Scientist: The serine of the Asp-Ser-Leu motif, where acyl carrier proteins bear their phosphopantetheine arm, lies within the binding site on our target, a bacterial acyl carrier protein.

The target sequence is: MSVRDTIHDVFKEVAAFQDVVLKNEIKDDSVLLETGLDSLGFAVLVVRLEERLGYDPFIVMESPVYPVTFKDFVDIYEQYELAEGQ

The starting design, a 69-residue minibinder with two helices, is: NPWTEAELRERKRALHARKRELRRQIRGVVDSGEMSQAEKKAAVDPLFAEEGEADEQLAETVRQLKALQ

In silico complex, binder last:
């Protein structure tokens, strides 16, 4: 299962657990702040992704970036997937 | 008085350490069995705010390090 597929699955799991009704299917161009998840939802998402993936890119990044879209979020994890393999 | 490269690298290291501690605290809140969802959100929001401040300081520190090259 790809990193993107894992992130997509965990995103939907967190939304369901938080009783958030996602307005639309989460796609690459979905704006994260418009998905219906709140700050706690994003905190849970990052915690669960660290459990599933074994790393948290936001801790180790040297040039902090703020993802806007789902694709931006996935790209950050994919970038650090390669660094984690070292 | 401009900061030396060594001082900037120590500040960068300290900011990364602060971010690790903030994330450890966020995980503790998320995983708490003693807090309601509303209590968890109230606890997480200031931690994210502190992380945002650390990120701003980190971005400035990195910019200054690049200027020394």
């Amino acid at each position: 299962m790809s990193v993107r597929d894992t992130i997509h699955d965990v995103f939907k799991e967190v939304a369901a657990f938080q009783d958030v009704v996602l307005k639309n299917e989460i796609k690459d161009d979905s704006v994260l702040l418009e998905t219906g998840l709140d700050s706690l939802g994003f905190a849970v998402l990052v915690v669960r992704l660290e459990e599933r993936l074994g790393y948290d890119p936001f801790i180790v990044m040297e040039s902090p970036v703020y993802p806007v879209t789902f694709k931006d979020f996935v790209d950050i994890y994919e970038q650090y997937e390669l660094a984690e393999g070292q | 008085n401009p900061w030396t490269e060594a001082e900037l690298r120590e500040r960068k290291r300290a900011l990364h350490a602060r971010k690790r501690e903030l994330r450890r605290q966020i995980r503790g809140v998320v995983d708490s069995g003693e807090m309601s969802q509303a209590e968890k959100k109230a606890a997480v929001d200031p931690l994210f705010a502190e992380e945002g401040e650390a990120d701003e300081q980190l971005a400035e520190t990195v910019r200054q390090l690049k200027a020394l090259q």

Colleague: Every structure and outcome here is computed, with the interface judged from a prediction rather than measured.

Scientist: Consider H16F with D31N, both in the binder's first helix. H16 hydrogen-bonds to the backbone of target I59 and rests on E62. D31 forms a salt bridge with target R48 but lies near target E51. Does the pair raise, lower or preserve binding?

Colleague: It raises predicted binding and becomes the running best. F16 lies across target I59, V60, M61 and E62, while N31 hydrogen-bonds to R48. Broader packing and relief of charge repulsion may both contribute.

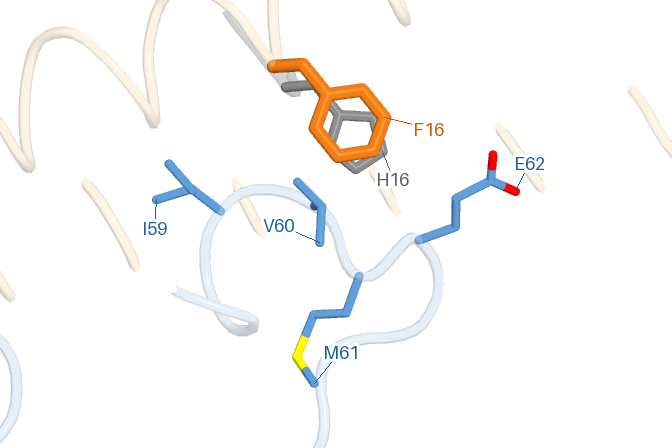
H16F beside target I59, V60, M61 and E62, with the old side chain gray, the new one orange and target residues blue. Dashes in these pictures mark polar contacts in a single prediction; the discussion ignores those that don't recur across predictions.

Scientist: The next round has L15H, F16H and Q64L. Of these binder residues, only F16 holds steady contacts, along target I59 to E62. Does this variant lose affinity?

Colleague: Yes, predicted affinity is lost. H16 only grazes target I59, V60 and M61, and the other two stay uninvolved. Binder R23 gains target F58 and binder A59 gains P64, but apparently that cannot replace the phenyl ring's packing.

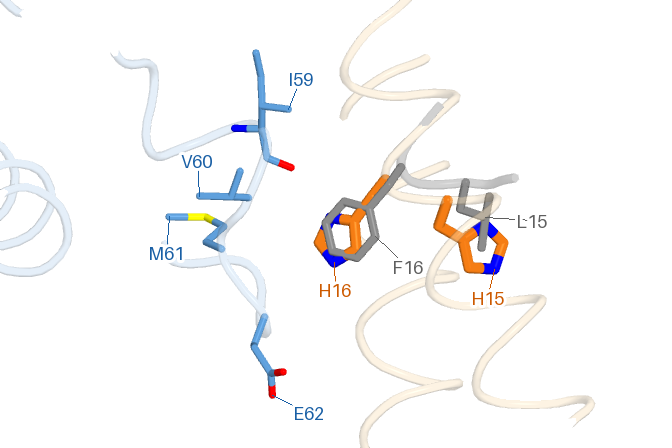
F16H and L15H, with target I59, V60, M61 and E62.

Scientist: In the second helix, binder G52 just brushes target Y66. Is G52L harmful or helpful to the complex?

Colleague: Harmful, in the model. Leucine finds no steady partner, and binder V44 loses target A43. The added bulk may shift how the helix sits.

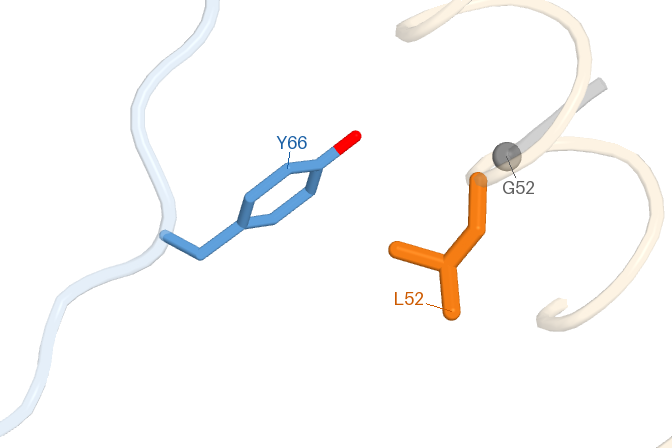
G52L with target Y66.

Scientist: Consider R23Q with R27D. Binder R23 pairs with target D56 and leans on I59, while R27 pairs with target E50 and leans on V47. What happens to binding?

Colleague: Predicted binding falls sharply. Q23 keeps I59, but both salt bridges disappear and D27 faces the like charge of target E50. Binder Q37 and V44 also lose packing. This acidic patch probably needs positive partners.

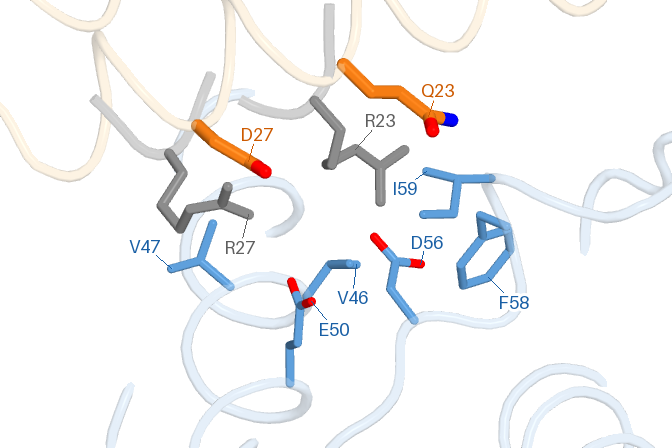
R23Q and R27D among target V46, V47, E50, D56, F58 and I59.

Scientist: Binder R27 contacts target V47 and E50, N31 bonds to target R48, and F48 covers target S39 and A43. Does the R27F, N31F, F48I variant lose affinity?

Colleague: Yes, the predicted loss is large. The model cannot place the binder reliably, so there are no new contacts to interpret, and no single mutation can be blamed.

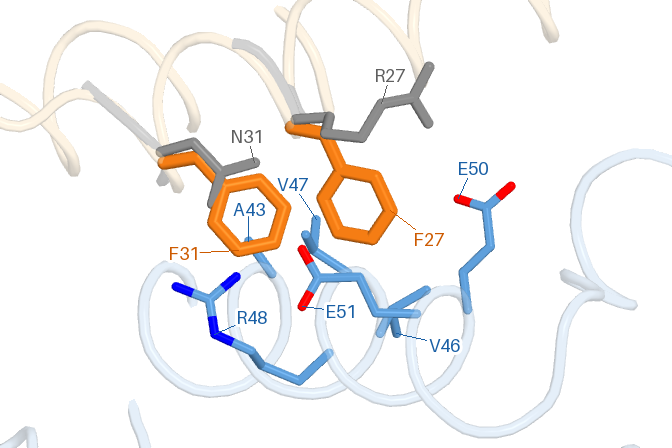
R27F and N31F laid onto the earlier design's pose, near target A43, V46, V47, R48, E50 and E51.

Scientist: Binder F16 lies along target I59 to E62, R27 bridges to target E50, and Q37 bonds to target Q18 and touches L40. Are F16Y, R27F and Q37R together harmful or helpful?

Colleague: Very harmful, by prediction. Y16 bonds to the backbone of target M61 but gives up V60 and E62. F27 packs against target V46, V47 and E50, while R37 adds a salt bridge to target D38. Binder K12 and V44 lose packing. I suspect that losing the charge at 27 outweighs the gains, though nothing isolates it.

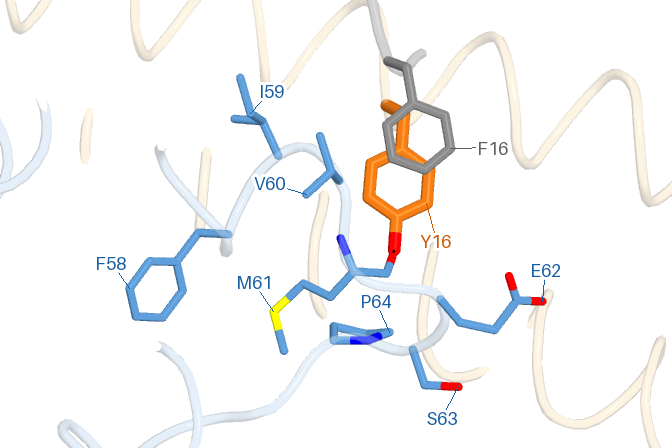
F16Y with target F58 through P64.

Scientist: Consider R23V with V30W. Binder R23 holds target D56 and I59, and V30 nestles among target A43, V44 and V47. Does binding rise, fall or hold?

Colleague: It falls steeply in the prediction, and no trustworthy arrangement emerges. Valine cannot form the salt bridge, and tryptophan may be too big for that hydrophobic spot.

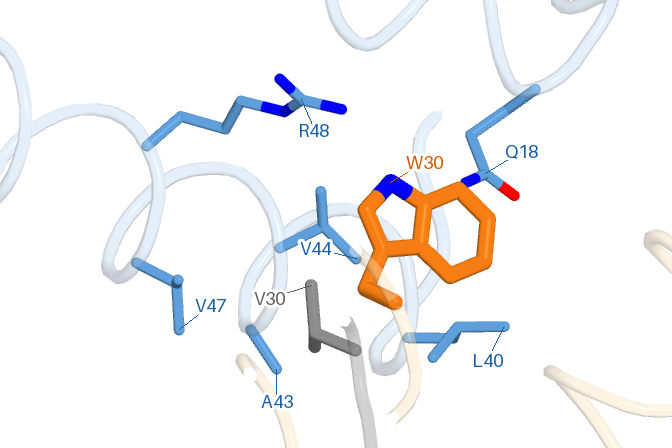
V30W near target Q18, L40, A43, V44, V47 and R48.

Scientist: The binder's own E51, in the second helix, has no steady target contact. Does the E51Q variant lose affinity?

Colleague: No, it gains predicted affinity and becomes the running best. Q51 has no steady contact either, but binder K19 now packs against target I59 and bonds to the backbone of M61. Removing a negative charge may free that lysine or ease the approach to an acidic target.

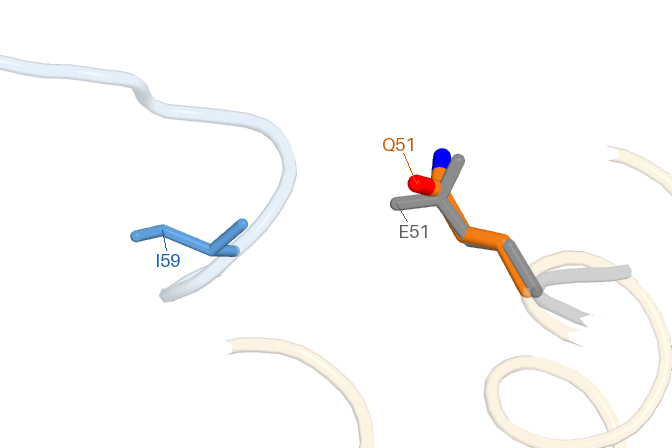
E51Q with target I59.

Scientist: Now E34A in the binder's loop, with P46K and L68M in its second helix. None of the old residues steadily touches the target. Is the set harmful or helpful?

Colleague: Helpful, the model says, so all three join the running best. The new residues also stay off the target, but binder V44 gains target S39 and L40, while Q37 loosens from L40. Replacing a proline might let the helix settle, though the contacts cannot tell us which mutation matters.

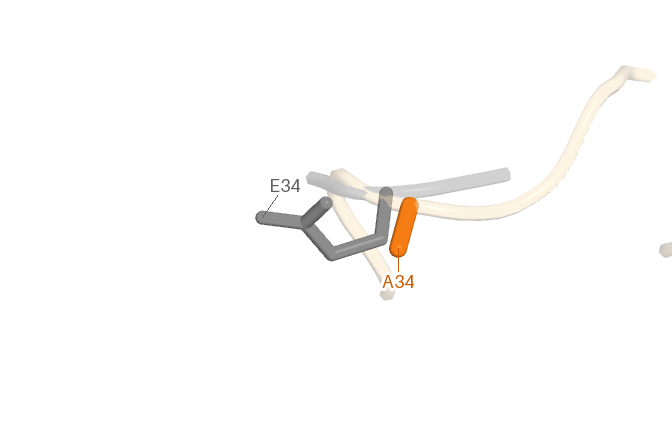
E34A, with no target residue close enough to be drawn.

Scientist: Consider R27Y, Q37R and A59S. Binder R27 holds target V47 and E50, Q37 now skims target Q18 and L40, and A59 skims target E62 to P64. Which way does binding go?

Colleague: Down, as modelled. Y27 keeps both partners and hydrogen-bonds to target E50, R37 engages target Q18, D38 and L40, and S59 makes little contact. A neutral hydrogen bond is probably a poor substitute for the salt bridge at 27.

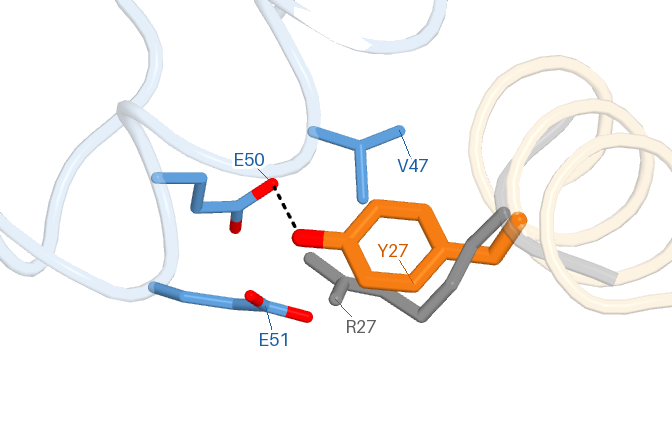
R27Y with target V47, E50 and E51.

Scientist: Binder I26 lightly touches target A43 and V47, while L58 and V62 both rest on target E62. Does the I26M, L58W, V62R variant lose affinity?

Colleague: Yes, computed affinity drops. M26 packs on target A43, W58 reaches P64 and the backbone of M61 and E62, and R62 pairs with E62. But binder K12 and F16 lose their hold on E62, and K19 swaps the backbone of target F58 for that of I59. The larger side chains seem to displace useful contacts.

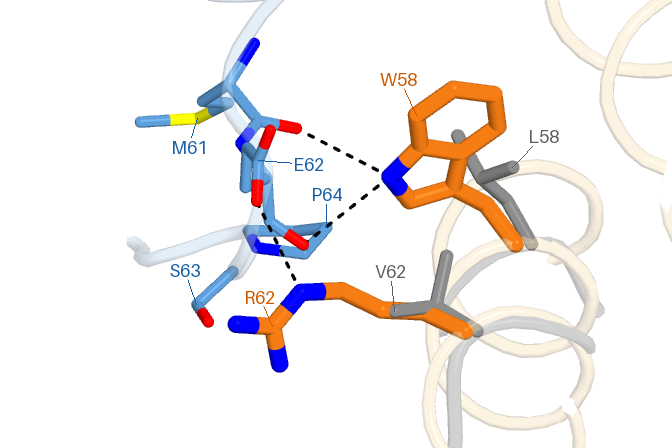
L58W and V62R with target M61, E62, S63 and P64.

Scientist: Is I26T with Q37R harmful or helpful? Binder I26 only grazes target A43 and V47, as Q37 does Q18 and L40.

Colleague: Neither; it is predicted to be roughly neutral, and the running best stands. T26 remains marginal. R37 bonds to target Q18, pairs with D38 and packs on L40, but perhaps an exposed salt bridge earns little over contact with water.

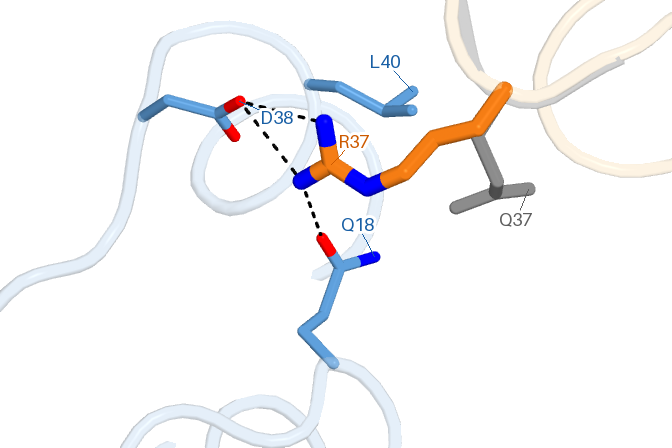
Q37R with target Q18, D38 and L40.

Scientist: Consider K19M alone. Binder K19, in the first helix, hydrogen-bonds to the backbone of target F58 and M61 and lies against I59. Does it raise, lower or preserve binding?

Colleague: It lowers predicted binding greatly. M19 keeps no steady contact. Methionine has similar reach but lacks the amino group that donates to backbone carbonyls, so those bonds look essential.

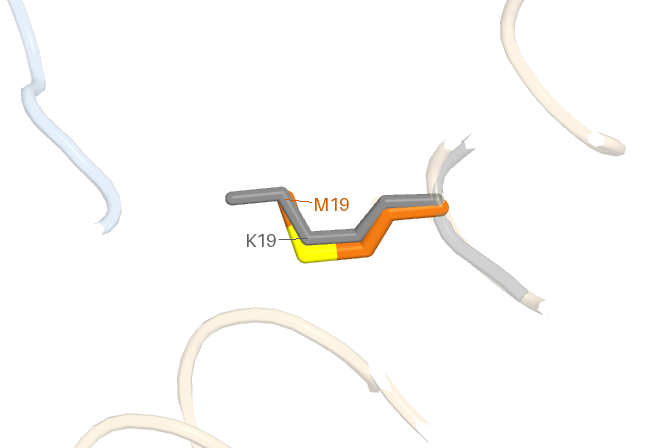
K19M, with the old binder laid onto the new pose and no target residue close enough to be drawn.

Scientist: Binder R23 holds target D56 and I59, F48 covers target S39 and A43, and D55 touches target P64. Does the R23G, F48M, D55F variant lose affinity?

Colleague: Yes, it is expected to bind less well. F55 spreads over target M61 to P64, and binder K19 adds a bond to the backbone of I59. However, G23 and M48 hardly reach their partners, and binder V44 loses S39. The lost salt bridge and packing probably cost more than the new ring returns.

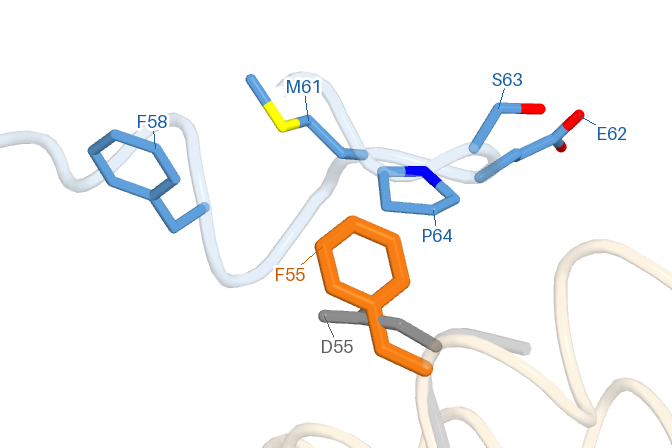
D55F with target F58, M61, E62, S63 and P64.

Scientist: What about K19M with Q37R and K46E? Binder K19 grips the backbone of target F58 and M61, Q37 skims target Q18 and L40, and K46 has no steady partner. Harmful or helpful?

Colleague: Harmful, according to the prediction. M19 and binder F16 both pack on target I59 here, R37 engages Q18, D38 and L40, and E46 stays clear. The backbone bonds are again missing, which suggests that packing cannot replace them.

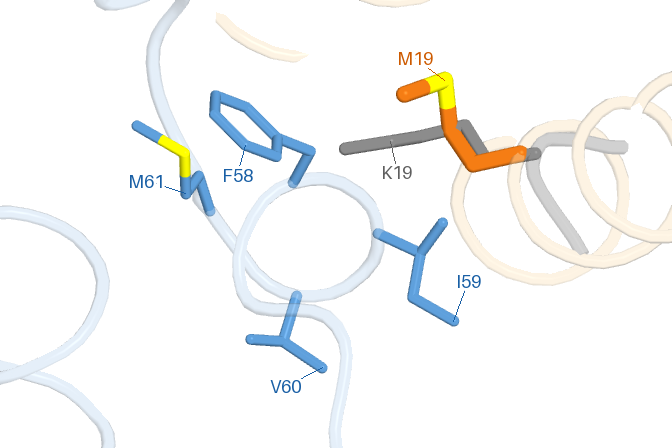
K19M with target F58, I59, V60 and M61.

Scientist: Consider the binder mutations R9E, Q37R and E50K. R9 and E50 have no steady target contacts, and Q37 brushes target Q18 and L40. Does binding change?

Colleague: Predicted binding is about preserved, so nothing is carried forward. Binder E9 and K50 stay off the interface. R37 pairs with target D38 and touches L40, again without evident benefit.

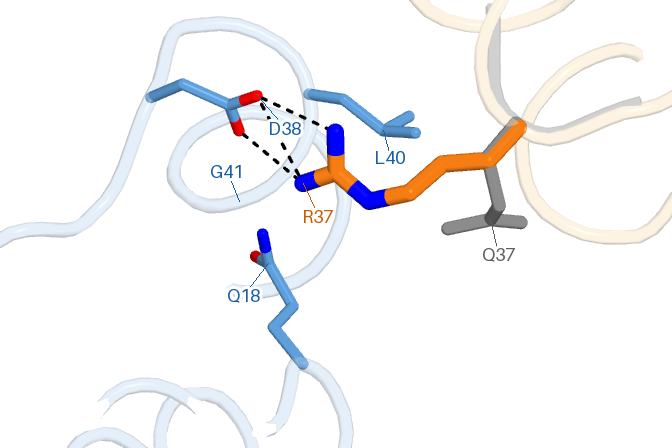
Q37R with target Q18, D38, L40 and G41.

Scientist: Binder K19 bonds to the backbone of target F58 and M61, and K41 lies against target D38 and L40. Does the K19A, K41E variant lose affinity?

Colleague: Yes, a great deal in the model. A19 scarcely reaches target I59, and E41 keeps L40 but sits beside the like charge of D38. Binder L58 and V62 also let go of target E62. Lost hydrogen bonds and new repulsion probably add up.

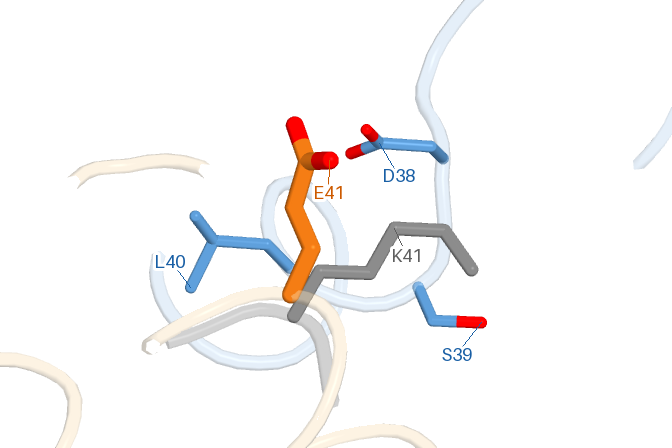
K41E with target D38, S39 and L40.

Scientist: Which design comes out best overall?

Colleague: The one carrying H16F, D31N, E34A, P46K, E51Q and L68M. It is predicted to bind far better than the start, with a confidently modelled interface.

Its sequence is: NPWTEAELRERKRALFARKRELRRQIRGVVNSGAMSQAEKKAAVDKLFAEQGEADEQLAETVRQLKAMQ

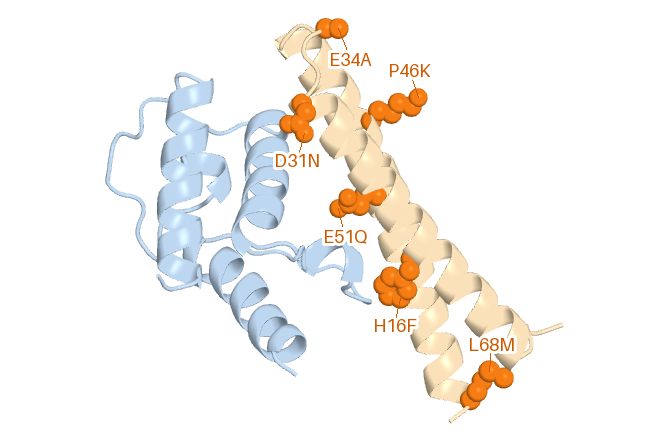
The whole final complex, with the target pale blue, the binder pale orange and side chains that differ from the start as orange spheres.

Scientist: So what does this target want from a binder?

Colleague: The predictions favor positive side chains facing its acidic residues: binder K12 at target E62, R23 at D56 and R27 at E50. The clearest case for any single residue is binder K19, which bonds to the backbone of target F58 and M61.

They also favor hydrophobic packing, with binder F16 over target V60 to E62, a compact V30 among A43, V44 and V47, and binder V44 and F48 around target S39 and A43. Binder D45 hydrogen-bonds to that serine. Neutral amides suit binder positions 31 and 51.

They argue against acids at binder 27 or 41, giving up the charges at 19, 23 or 27, and extra bulk at 30, 52, 58 or 62, although most of that evidence comes from combined mutations. New contacts, such as those of arginine at binder 37, do not by themselves improve predicted binding.